The target, a DNA-directed RNA polymerase from a marine sediment metagenome (possibly a single domain of it): MMLSIHNMLLPSCGEPIVTPTLDMVFGCYYLTTISPGAKGEGTILGSFGEAKLTYELGAIDLRAEIEVRDQQRGGQRVRTSVGRIIFNEVLPPKLDFYNKAIDKSSLKQIVTDCYRLLSNEDMAAVLDDLKQLGFYYATKSVDCFLVLALVA

The starting design, a minibinder of 67 residues: ESLIELYDKAYDAVENGDVQKVYRILDKIDAKLGNDADDFIFEFLMAYHNSRKSAKIVIKKYKKKLQ

Predicted starting complex, target first:
Amino acid sequence: MMLSIHNMLLPSCGEPIVTPTLDMVFGCYYLTTISPGAKGEGTILGSFGEAKLTYELGAIDLRAEIEVRDQQRGGQRVRTSVGRIIFNEVLPPKLDFYNKAIDKSSLKQIVTDCYRLLSNEDMAAVLDDLKQLGFYYATKSVDCFLVLALVA
Amino acid sequence: ESLIELYDKAYDAVENGDVQKVYRILDKIDAKLGNDADDFIFEFLMAYHNSRKSAKIVIKKYKKKLQ
Repeated sequence: MMLSIHNMLLPSCGEPIVTPTLDMVFGCYYLTTISPGAKGEGTILGSFGEAKLTYELGAIDLRAEIEVRDQQRGGQRVRTSVGRIIFNEVLPPKLDFYNKAIDKSSLKQIVTDCYRLLSNEDMAAVLDDLKQLGFYYATKSVDCFLVLALVA
Repeated sequence: ESLIELYDKAYDAVENGDVQKVYRILDKIDAKLGNDADDFIFEFLMAYHNSRKSAKIVIKKYKKKLQ
């Protein structure tokens, strides 16, 4: 999905205010940061799919710390967030689950590891997915930030 | 092959739309620089999937650093 809805609602925020790399870094960092005390903190869920559904229904916040069973990796329980689950879904399954806030250094390491592990075709797909993900959540974080600034 | 020659070849491959050649040259840069190549690979790949113009700008940036 393009970010066309935000472009229509925020004309001054045309497609890039910043370079695409900076948008991706910011969006990935926002998505993967844990927000202490967020709605649904401590919720226990049986799968990554259940965690995402619970978020979509509004019961837990994107960045709340939750406890989820990782069915893909033997059913072990991990303390993570829906944001981190969403981020890791765009990565190849060969990589371990990145259970941390993804800053520029981490993203660089992930991208270069993917480059060295994947065919050119698979690498292009990962980069397209990372671009979409980072761009979407960079826009979402700016909207949240603007609302907070207006009400403060 | 020198790093300057590799950047020049990458620039030409991007301009000509030769995606496979671009990746072959990235492999050579990676092999030549090892972990020192990570900044270029990251910045170039992010730019390349945006536009050819952005990719060429990144190549020029890194070539200039060799002064």

The site is a helical surface of the target. Met24, Leu107, Val111, Tyr115, Met123 and Leu127 give it hydrophobic character, while Lys108, Arg116, Asn120, Asp128 and Lys131 offer charged and polar groups. The binder meets it with its second and third helices. No binding data exist here: both structures and outcomes are computed. Each step makes one mutation in the reference, the best design so far.

Should Leu26Tyr go into the affinity-maturation round? No; it is predicted to undermine binding severely. Leu26, on the binder's second helix, rests against the target's Tyr115, and with tyrosine there the binder finds no reliable placement. A broad, rigid ring may be hard to fit beside the target's own ring. The starting design remains the reference.

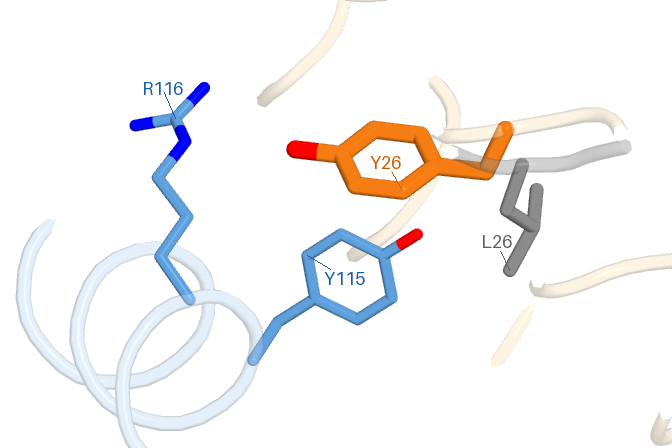
Leu26Tyr, laid onto the earlier design's pose, with the old side chain gray, the new one orange and the target's Tyr115 and Arg116 blue. These views use one predicted model apiece and draw its polar contacts as dashes; some don't hold up in repeat predictions, and the text doesn't count them.

Would one anticipate weaker binding from His49Gln than from the reference? No; better binding is predicted. His49, on the third helix, touches the target's Leu127. Glutamine keeps that contact, reaches the target's Asp128 and makes a backbone hydrogen bond with its Lys131. A flexible side chain whose amide can both donate and accept hydrogen bonds probably suits this meeting of hydrophobic and charged surface. His49Gln is carried forward.

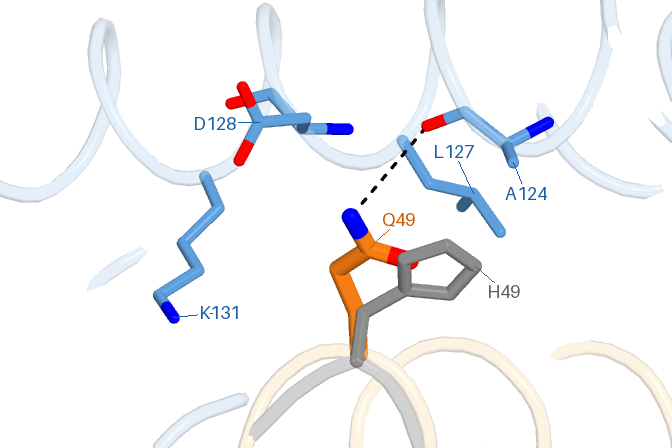
His49Gln, with the old binder laid onto the new pose, beside the target's Ala124, Leu127, Asp128 and Lys131.

Does binding survive Leu45Ile intact? No, predicted binding weakens sharply. Leu45, on the third helix, lies against the target's Tyr115 and Leu127, whereas the variant has no convincing bound arrangement. Isoleucine is the same size but branches nearer the backbone, so shape seems to matter here as well as hydrophobicity. Leucine stays.

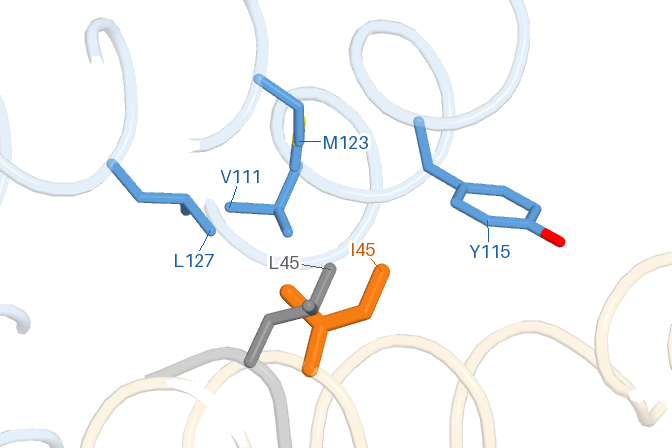
Leu45Ile among the target's Val111, Tyr115, Met123 and Leu127.

Does Phe42Trp weaken or strengthen binding to the target? It greatly weakens modelled binding. Phe42 extends from the third helix to sit among the target's Thr21, Lys104, Leu107, Lys108 and Val111. With tryptophan, the docking becomes uncertain. The larger double ring probably overfills this closely surrounded space, and the mutation is dropped.

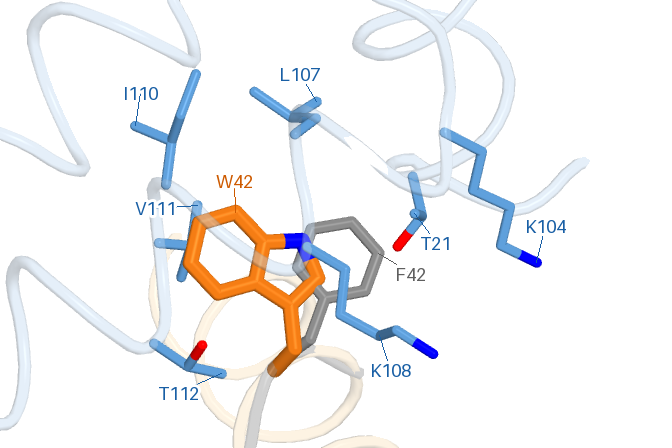
Phe42Trp, laid onto the earlier design's pose, with target residues including Thr21, Leu107, Lys108 and Val111.

Should Asp39Gln be taken into the next design? No; the prediction is a large loss of binding. Asp39, early in the third helix, forms a salt bridge with the target's Lys108. Glutamine is polar but neutral, and the variant has no dependable position on the target. Losing the charge pair is a plausible cause.

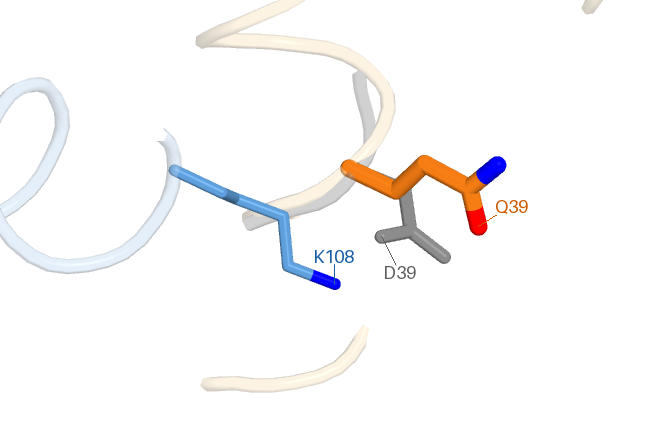
Asp39Gln, laid onto the earlier design's pose, next to the target's Lys108.

Would one expect Gln49Trp to bind less well than the reference? Yes, much weaker binding is expected. The binder's Gln49 engages the target's Leu127, Asp128 and Lys131, but tryptophan yields no trustworthy complex. Since glutamine outperforms both histidine and tryptophan, a slim polar group seems to fit better than a ring, especially a bulky one. Glutamine is retained.

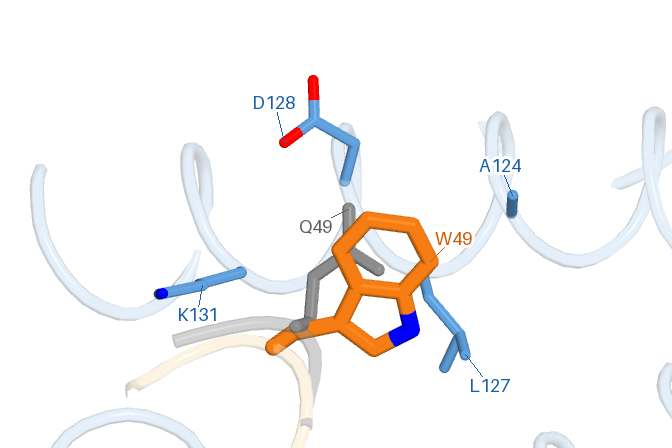
Gln49Trp with the target's Ala124, Leu127, Asp128 and Lys131.

Does binding come through Tyr23Lys unharmed? No, computed binding falls steeply. In the reference, Tyr23 on the second helix leans on the target's Tyr115, Asn120 and Met123. The lysine variant cannot be placed with any certainty. A thin, charged chain is probably a poor substitute for a flat ring against these uncharged neighbours, and tyrosine stays.

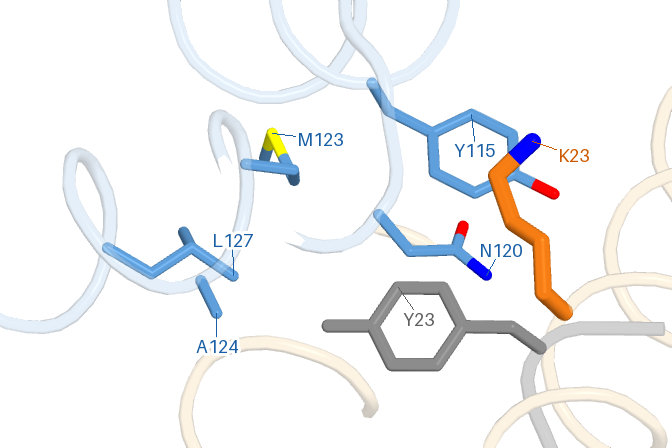
Tyr23Lys near target residues including Tyr115, Asn120 and Met123.

Does Ile41Glu loosen or tighten the binder's hold? It is predicted to loosen it drastically. Ile41, on the third helix, contacts the target's Thr112 and Tyr115, and glutamate leaves the binding mode unresolved. Burying a carboxylate without a partner is costly because it must shed water, which may explain this step. The reference is unchanged.

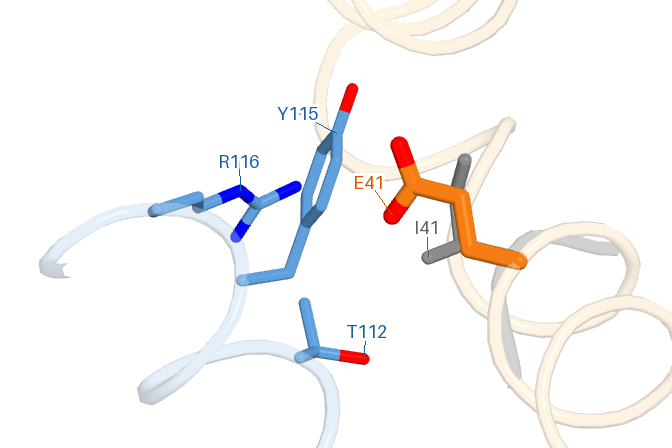
Ile41Glu beside the target's Thr112, Tyr115 and Arg116.

Should Ile41Val go forward into affinity maturation? No; it is expected to undermine binding badly. Valine touches the same target residues as isoleucine, Thr112 and Tyr115, so the contacts do not explain the size of the loss. Being a carbon shorter, it may fill the space less snugly.

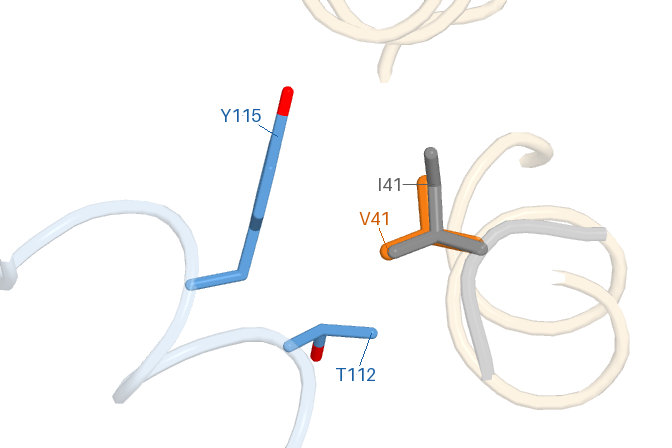
Ile41Val against the target's Thr112 and Tyr115.

Would one anticipate poorer binding with Phe42Leu? Yes, far poorer binding is predicted. The binder gives up the ring that spans from the target's Thr21 to its Leu107 and Val111, and no clear docking emerges. With both the larger tryptophan and the smaller leucine faring badly, this position appears to need phenylalanine's particular size and flatness. Phe42 is kept.

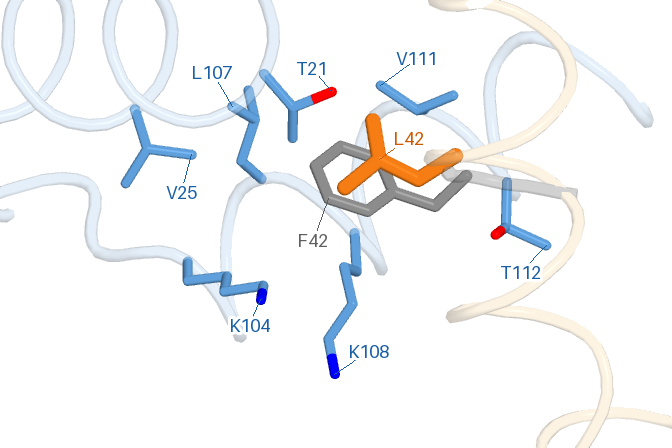
Phe42Leu amid target residues including Thr21, Val25, Leu107, Lys108 and Val111.

Does binding survive Asp30Gly intact? No, it weakens greatly in the prediction. Asp30, on the second helix, touches the target's Tyr115 and pairs with the charge of its Arg116. Glycine makes no lasting contact, and the binder's Gln49 also loses its packing against the target's Asp128. Glycine tends to destabilize helices, which may add to the cost of the missing salt bridge. Aspartate stays.

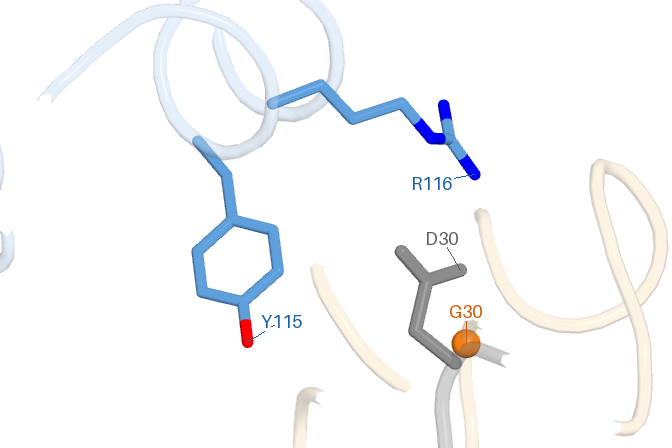
Asp30Gly opposite the target's Tyr115 and Arg116.

Does Leu26Arg weaken or strengthen binding? It strengthens predicted binding. Arginine preserves leucine's contact with the target's Tyr115 and adds a hydrogen bond to its Asn120. Unlike tyrosine, it has a flexible stem that can plausibly lie along the ring while its tip reaches a polar partner. The gain comes despite losses elsewhere: the target's Tyr115 no longer packs with the binder's Tyr23 or shares a backbone hydrogen bond with the binder's Asp27, and the binder's Met46 leaves the target's Leu127. Leu26Arg joins His49Gln in the reference.

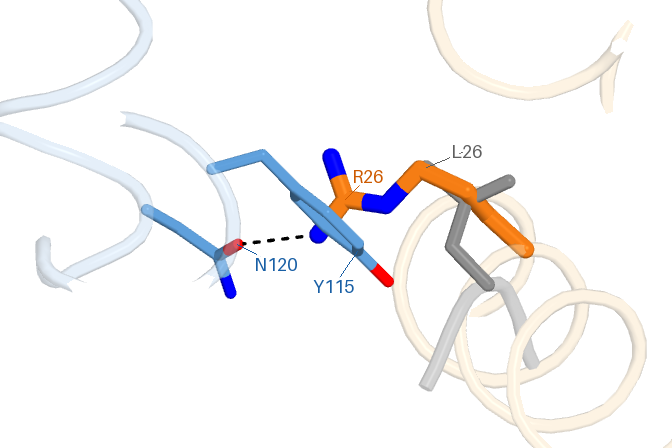
Leu26Arg alongside the target's Tyr115 and Asn120.

Should Asp38Phe go into the affinity-maturation round? No; modelled binding suffers heavily. Asp38, at the start of the third helix, touches the target's Thr112 and forms a salt bridge with its Arg116. Phenylalanine leaves the binder without a credible placement. A large hydrophobic ring may fit poorly in these polar surroundings, though this step changes charge and bulk together and cannot separate them.

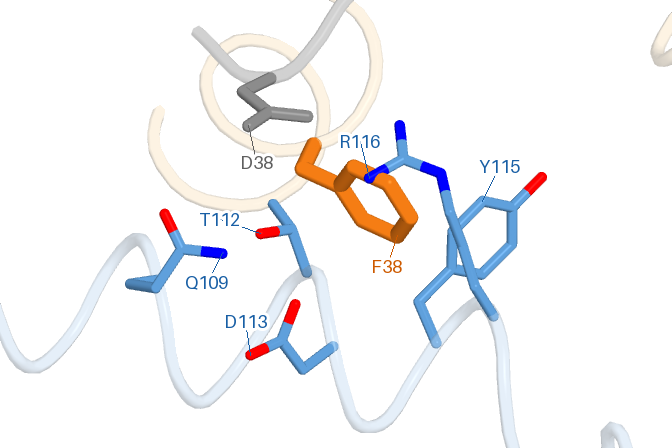
Asp38Phe, laid onto the earlier design's pose, with target residues including Gln109, Thr112 and Arg116.

Would one expect Asp27Ser to bind less well than the reference? Yes, a large drop is expected. Asp27, on the second helix, hydrogen-bonds to the target's Tyr115, and with serine the complex is poorly defined. Serine can form hydrogen bonds too, but it is shorter and uncharged, so it may fail to reach or hold the tyrosine. The mutation is set aside.

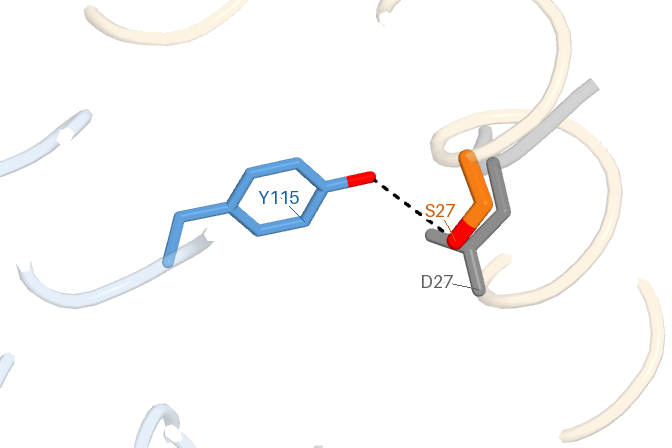
Asp27Ser facing the target's Tyr115.

Does binding stay intact through Leu45Met? No, it is predicted to weaken, though less dramatically than in the isoleucine step. Methionine keeps leucine's contact with the target's Leu127 but loses the one with its Tyr115. Both substitutions suggest that leucine's forked tip fits here better than either an unbranched chain or an earlier branch. Leu45 remains.

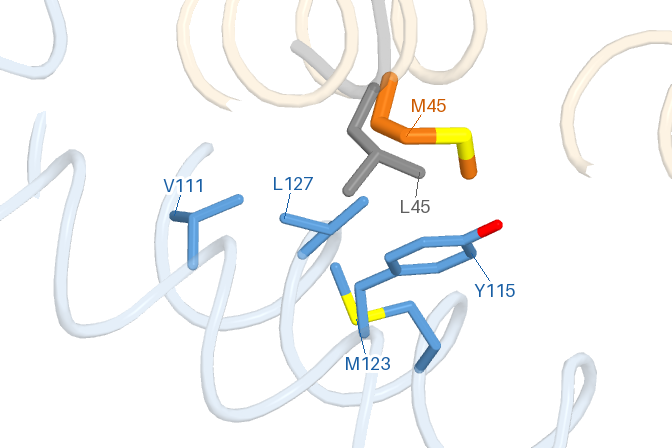
Leu45Met with the target's Val111, Tyr115, Met123 and Leu127.

Does Asp38Pro weaken or strengthen binding to the target? It strengthens computed binding. Proline gives up the salt bridge to the target's Arg116, but keeps touching its Thr112 and adds its Lys108 and Gln109. Arg116 instead forms a backbone hydrogen bond with Gly34 in the binder's loop. Proline is compact and often sits well at the start of a helix, which may be why it succeeds where phenylalanine does not.

Other contacts shift too. The binder's Phe42 trades the target's Lys104 for Met24, and the binder's Met46 gains the target's Lys131. The binder's Leu45 and Asn50 let go of the target's Leu127 and Pro20, respectively. Asp38Pro enters the reference.

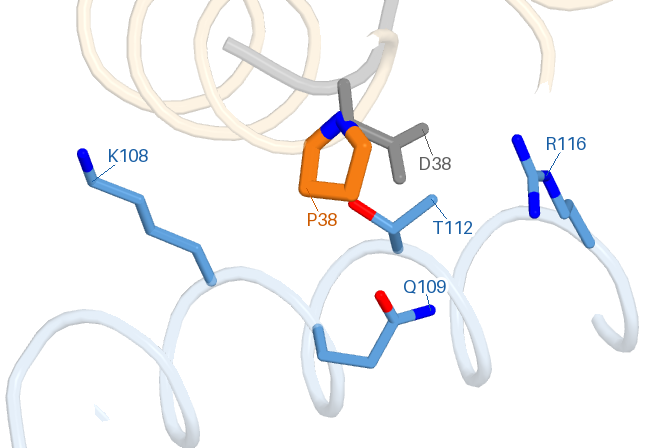
Asp38Pro near the target's Lys108, Gln109, Thr112 and Arg116.

Should Arg26Ala be taken into the design? No; it is predicted to reduce binding. Alanine only grazes the target's Tyr115 and cannot make arginine's hydrogen bond to its Asn120. The binder's Tyr23 and Asp27 recover their earlier contacts with Tyr115, but its Gly34 loses the bond to the target's Arg116. This supports the inference that position 26 benefits from flexible reach and a polar tip.

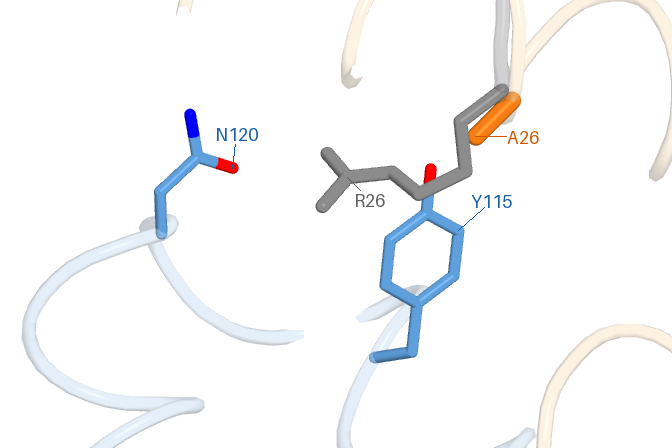
Arg26Ala beside the target's Tyr115 and Asn120.

The best design overall carries Leu26Arg, Asp38Pro and His49Gln. It is predicted to bind far better than the starting design, and its interface is modelled with confidence.

Its sequence: ESLIELYDKAYDAVENGDVQKVYRIRDKIDAKLGNDAPDFIFEFLMAYQNSRKSAKIVIKKYKKKLQ

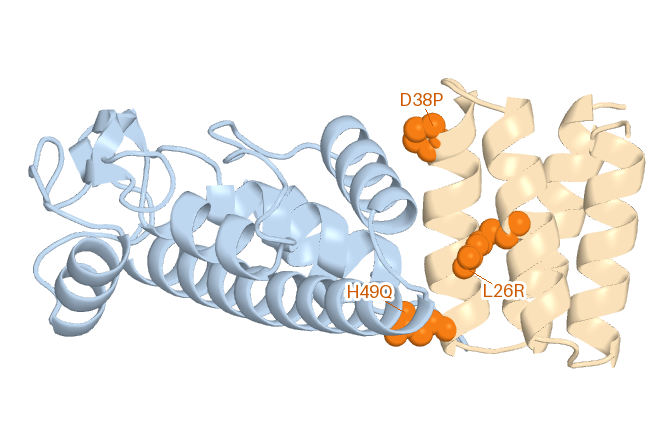
The whole final complex, with the target pale blue, the binder pale orange and the side chains from Leu26Arg, Asp38Pro and His49Gln as orange spheres.

Against this target, the predictions favor a closely fitted hydrophobic core on the binder's third helix. That means phenylalanine at 42 against the target's Met24, Leu107 and Val111, isoleucine at 41 against its Thr112 and Tyr115, and leucine at 45 against its Tyr115 and Met123. The binder's Met46 extends this surface, although no step tests it.

Around that core, they favor side chains matched to particular partners. Aspartates at binder positions 27, 30 and 39 serve the target's Tyr115, Arg116 and Lys108, respectively. A tyrosine ring at 23 and a long, flexible arginine at 26 meet the target's Asn120. Glutamine at 49 hydrogen-bonds to the target's Asp128, Lys131 and Ala124 backbone, and a compact proline at 38 is preferred even at the price of a salt bridge.

The predictions argue against bulky rings at binder positions 26, 38 and 49, glutamate at 41, lysine at 23, trimming Arg26, and removing the acids at 27, 30 or 39. Even conservative hydrophobic swaps at 41, 42 and 45 lower predicted binding; the gains all come from positions around that core.